The site on UPF0225 protein Tgr7_1062 poses a mixed chemical problem. Aromatic and aliphatic side chains lie beside strands rich in charged residues, so a binder has to cover greasy surface without stranding polar groups away from water. The binder here is a nanobody, numbered sequentially along its chain. Every structure and effect reported below is computed rather than measured.

Target sequence: MNHEPCPCGSGKAYEACCGAYHAGEALPETAEQLMRSRYSAFVRGDADYLLATWHSSTRPASLDLDARVKWLGLKVHAATAGGPGDESGTVSFVARHKIGGRAYRLEETSRFVREAGRWVYVDGDVS

Starting nanobody: QVQLQESGGGLVQPGGSLRLSCAASGTILRKNNIGWYRQAPGKERELVASIILGLGRLYAESVEGRFTISRDNVKNTLYLQMNSLKPEDTAMYYCRDITKNSWGQGTQVTVSS

Each step mutates the current lead, the best nanobody so far, and is judged against it.

## Step 1: Gly54→Ala

Gly54, in the binder's CDR2 loop, hydrogen-bonds through its backbone to target Arg38. Flagging this mutation as probably far looser than the current lead. The variant has no reliable placement on the target. Even a methyl group may crowd this spot, or the loop may need glycine's backbone freedom.

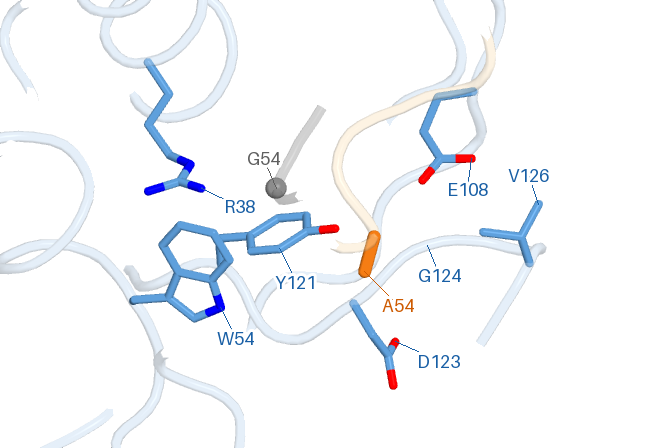
Gly54→Ala laid onto the lead's pose near target Arg38, Trp54 and Tyr121, with the old residue gray, the new orange and the target blue. These views use one predicted model apiece and draw its polar contacts as dashes; the description keeps to bonds found in a majority of the models.

## Step 2: Gly54→Leu

The same glycine, bonded to target Arg38, takes a larger hydrophobic side chain. The mutant's predicted binding is greatly diminished. Again no dependable pose emerges, suggesting that extra greasy surface cannot make up for losing glycine.

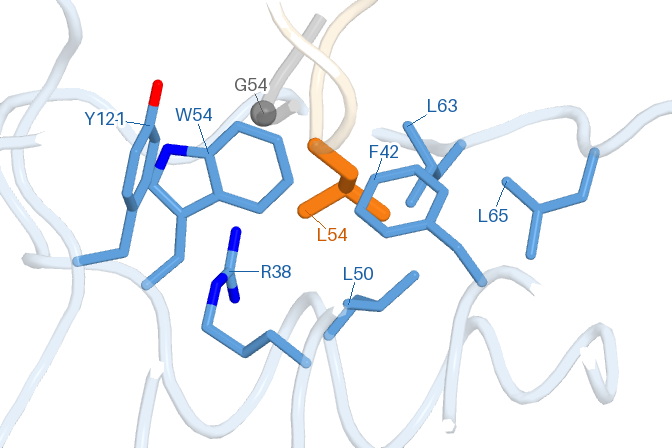
Gly54→Leu overlaid on the lead's pose, among target Arg38, Phe42 and Trp54.

## Step 3: Leu55→Val

Binder Leu55 nestles against target Phe42, Trp71, Phe93 and Leu106. Computed verdict on valine: a large loss. The model cannot settle on a complex. Valine is shorter and branches at its β-carbon, next to the backbone, so it may fail to reach into this hydrophobic pocket.

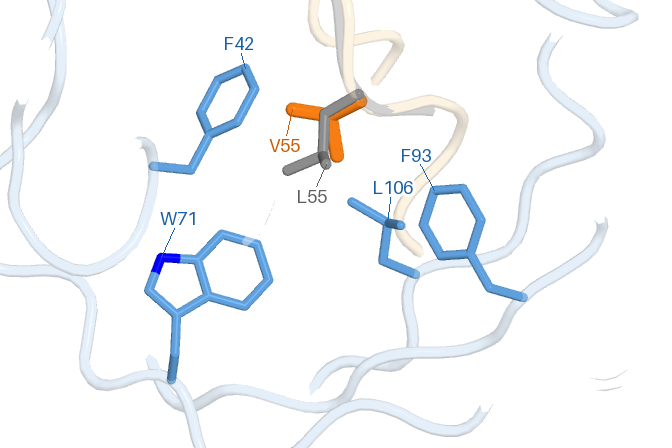
Leu55→Val overlaid on the lead's pose, with target Phe42, Trp71, Phe93 and Leu106.

## Step 4: Leu53→Asp

Binder Leu53 rests on target Trp54 and Pro60. Flagging aspartate as much looser in prediction. Its docking is uncertain, plausibly because a carboxylate would shed water against two nonpolar rings and get little in return.

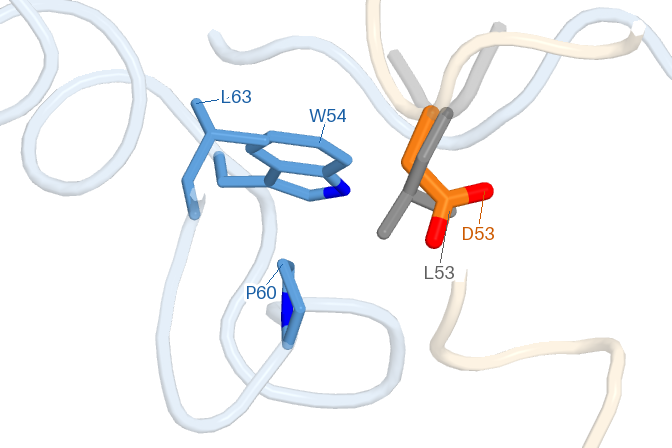
Leu53→Asp beside target Trp54, Pro60 and Leu63.

## Step 5: Tyr59→Ser

Binder Tyr59 shares a backbone hydrogen bond with target Arg105 and leans on target Glu107. The mutant's predicted binding is enhanced, and it becomes the current lead. Serine keeps the backbone bond and gives up the packing. The ring appears dispensable, though the contacts do not explain why removing it helps.

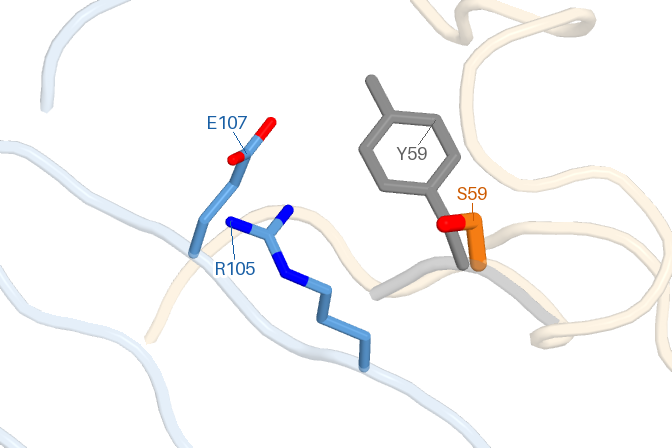
Tyr59→Ser beside target Arg105 and Glu107.

## Step 6: Asn33→Arg

Asn33, in the binder's CDR1, only grazes target Asp64. Computed verdict on arginine: a large loss. No trustworthy pose remains. A salt bridge to the aspartate looks plausible on paper, but arginine's bulk may instead disturb the binder's loops.

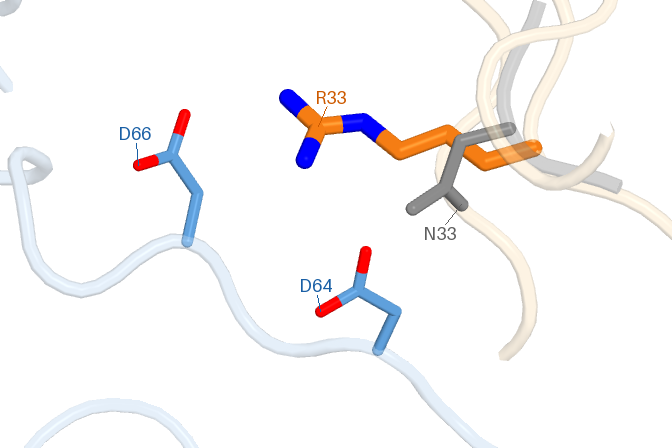
Asn33→Arg near target Asp64 and Asp66.

## Step 7: Gly56→Ile

Binder Gly56 brushes target Leu106, Glu107 and Glu108. Flagging isoleucine as far looser than the current lead in the model. The binder loses its defined position, perhaps because a branched side chain keeps the loop from lying close to the target strand.

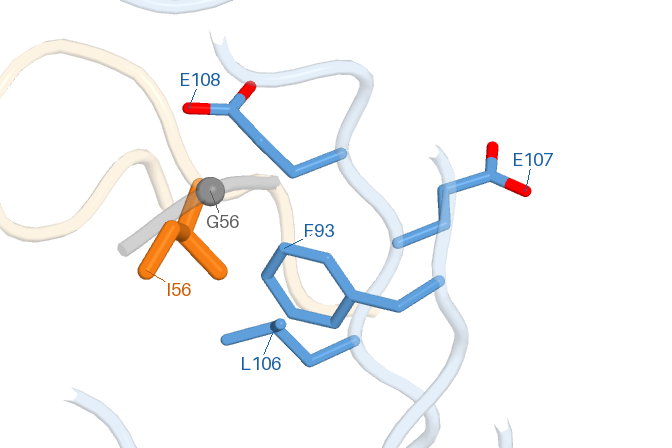
Gly56→Ile overlaid on the lead's pose, along target Leu106, Glu107 and Glu108.

## Step 8: Gly54→Ile + Gly56→Arg

In the current lead, Gly54 lightly contacts target Arg38, Phe42, Trp54 and Tyr121, while Gly56 skims target Leu106 through Glu108. The double mutant's predicted binding is sharply diminished, with no reliable pose. This fits the earlier losses at both glycines, though the blame cannot be divided.

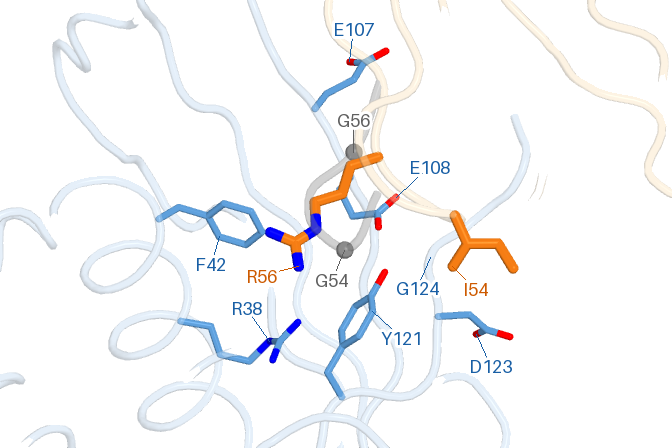
Gly54→Ile + Gly56→Arg overlaid on the lead's pose, near target Arg38, Phe42, Glu107 and Glu108.

## Step 9: Arg57→Tyr + Ser59→Gln

Binder Arg57 pairs backbones with target Glu107, hydrogen-bonds to the backbone of target Asp125 and lies against target Val126. Binder Ser59 pairs with target Arg105. Computed verdict: neutral, so the current lead stays.

Both backbone pairings survive, and Tyr57 rests on target Asp125 and Val126 without the hydrogen bond to Asp125. Elsewhere, binder Leu53 loses contact with target Leu63, and binder Leu55 with target Phe93. Gains and losses may roughly cancel.

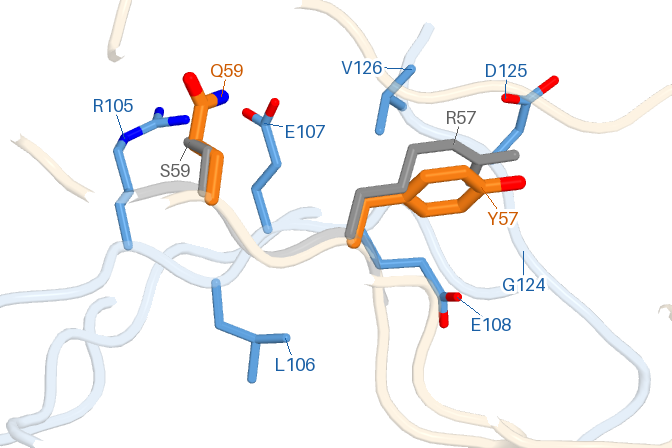
Arg57→Tyr + Ser59→Gln with target Arg105, Glu107, Asp125 and Val126.

## Step 10: Leu55→Ile

Binder Leu55 sits among target Phe42, Trp71, Phe93 and Leu106. Flagging its isomer as probably far looser in prediction. No convincing complex forms. Since size is unchanged, shape is the likely cause: isoleucine, like valine, is β-branched.

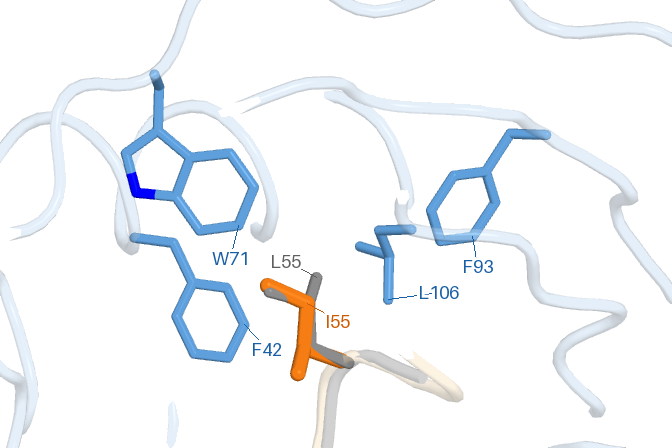
Leu55→Ile with target Phe42, Trp71, Phe93 and Leu106.

## Step 11: Leu55→Ile + Ser59→Asp

Binder Leu55 occupies the hydrophobic pocket, and Ser59 holds the backbone of target Arg105. This mutant's expected binding is greatly diminished, and its placement is unresolved. Isoleucine alone already does as much, so little can be learned about the aspartate.

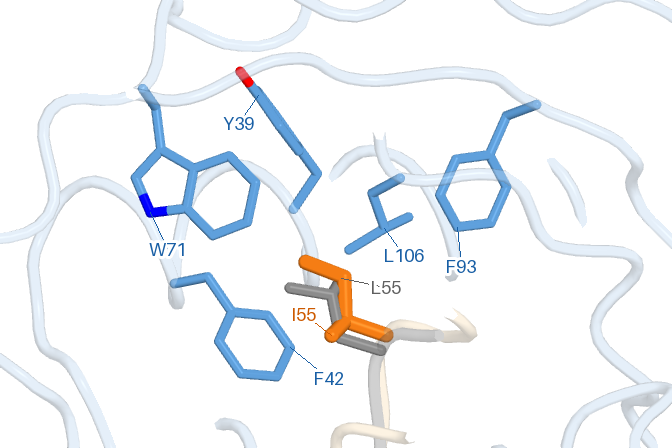
The Leu55→Ile half of the pair, among target Tyr39, Phe42, Trp71 and Phe93.

## Step 12: Leu55→Met + Ser59→Val

The same two binder residues change, one from the pocket and one paired with target Arg105. Computed verdict: a gain, and both mutations enter the current lead.

Met55 keeps all of leucine's partners and also reaches target Tyr39. Val59 retains the backbone bond, and the backbone of binder Gly56 gains a hydrogen bond to target Glu108. Methionine's flexible, unbranched chain may fit the pocket better, while valine may favor a strand conformation. Neither is tested alone, so the credit belongs to the pair.

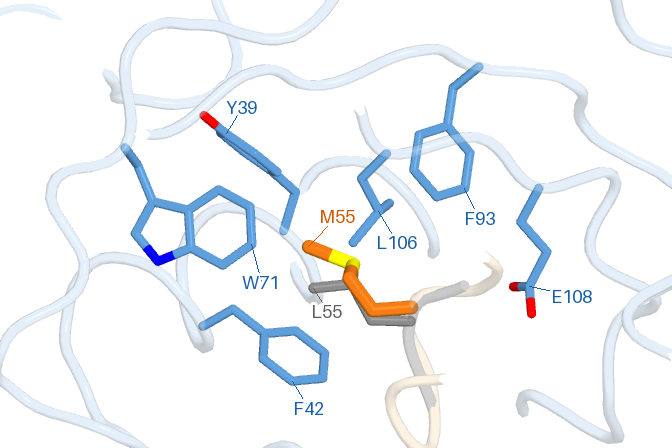
Leu55→Met among target Tyr39, Phe42, Trp71, Phe93 and Leu106.

## Step 13: Lys31→Arg

Lys31, in the binder's CDR1, makes only glancing contact with target Pro60. Flagging arginine as much looser in prediction. It faintly touches target Arg59 as well as Pro60. Repulsion between the arginines is possible, but lysine is also positive, and such slight contacts do not explain so large a loss.

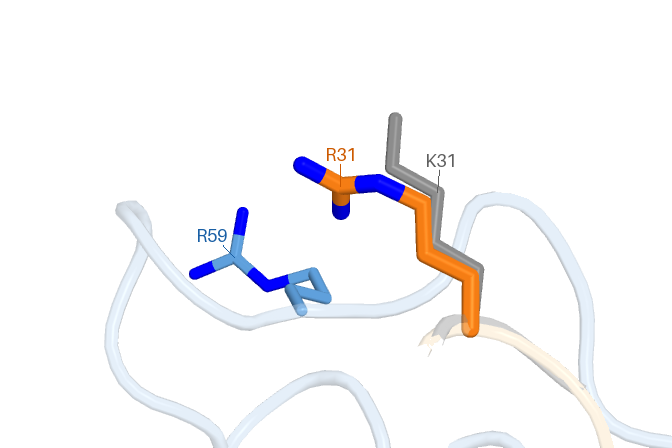
Lys31→Arg near target Arg59.

## Step 14: Leu53→Arg + Gly56→Arg

Binder Leu53 covers target Trp54 and Pro60, and the Gly56 backbone bonds to target Glu108. The mutant's modelled binding is severely diminished, leaving no credible pose. Charge on the nonpolar patch, bulk at the glycine, or both could be responsible.

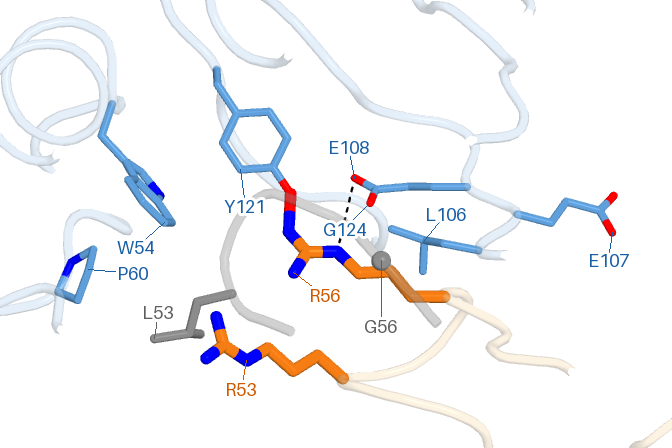
Leu53→Arg + Gly56→Arg near target Trp54, Pro60, Glu107 and Glu108.

## Step 15: Arg57→Asn

Binder Arg57 bonds to the backbones of target Glu107 and Asp125 and contacts target Val126. Computed verdict on asparagine: a large loss. The Glu107 and Val126 contacts persist, but the link to Asp125 disappears. Asparagine is probably too short to reach that residue, which both arginine and the tyrosine of step 9 engage.

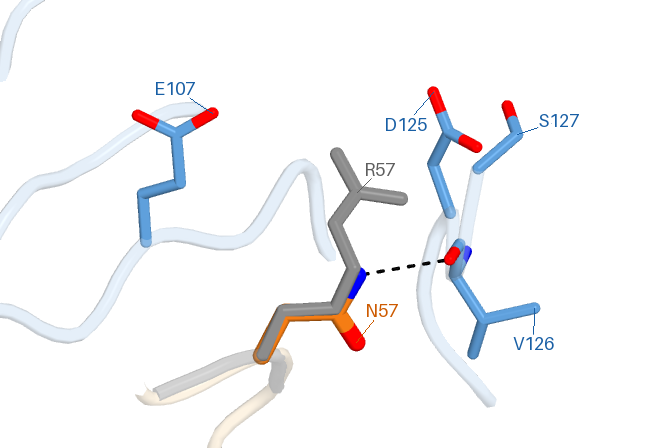
Arg57→Asn with target Glu107, Asp125 and Val126.

## Step 16: Leu58→Glu

Binder Leu58 lies against target His97, Tyr104 and Leu106. Flagging glutamate as probably tighter in prediction, and it is carried forward. It keeps those contacts and adds a hydrogen bond to His97. Its methylene groups likely stand in for leucine while its carboxylate finds a polar partner.

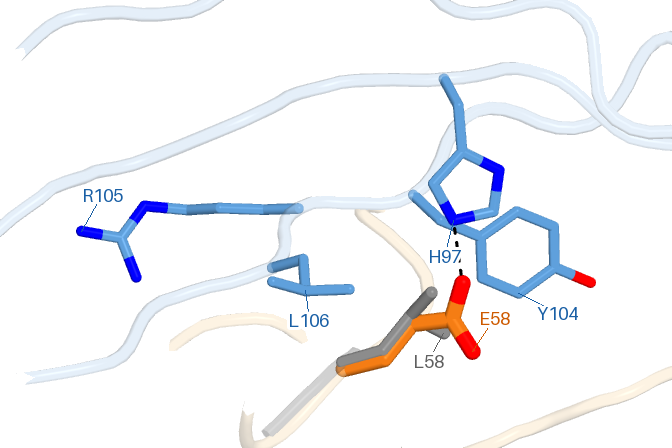
Leu58→Glu with target His97, Tyr104 and Leu106.

## What this target wants

The best design carries Leu55→Met + Leu58→Glu + Tyr59→Val. It is predicted to bind far better than the starting nanobody, with a confidently modelled interface.

Final nanobody: QVQLQESGGGLVQPGGSLRLSCAASGTILRKNNIGWYRQAPGKERELVASIILGMGREVAESVEGRFTISRDNVKNTLYLQMNSLKPEDTAMYYCRDITKNSWGQGTQVTVSS

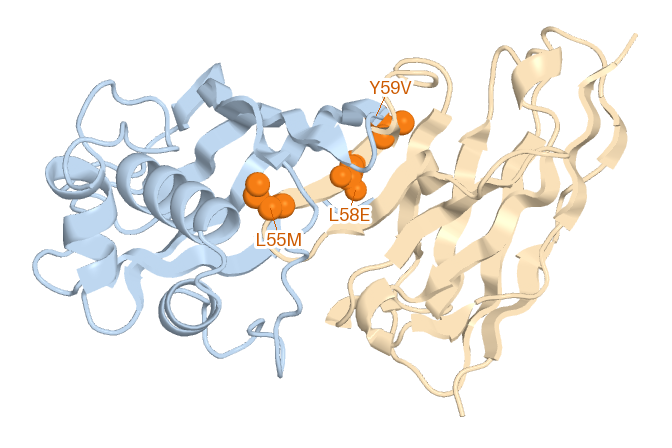
The final complex, with the target pale blue, the binder pale orange and the side chains changed from the start as orange spheres.

The predictions favor a binder that runs alongside the target strand, pairing the backbones of its residues 57, 59 and 61 with target Glu107, Arg105 and Ala103. Framework Glu46, Glu61 and Glu64, never varied here, add salt bridges to the target's Arg96, Arg102 and Arg105 as a group.

In CDR2, they favor leucine at 53 for the nonpolar patch and a hydrophobic residue without β-branching, methionine or leucine, at 55 for the aromatic pocket. Position 57 appears to need enough length to reach target Asp125, and 58 does well with glutamate, which both packs and hydrogen-bonds. Position 59 works mainly through its backbone, and serine and valine each appear in improved designs.

The predictions argue against replacing binder Gly54 or Gly56, placing charge at 53, putting valine or isoleucine at 55, shortening 57 to asparagine, or introducing arginine at 31 or 33.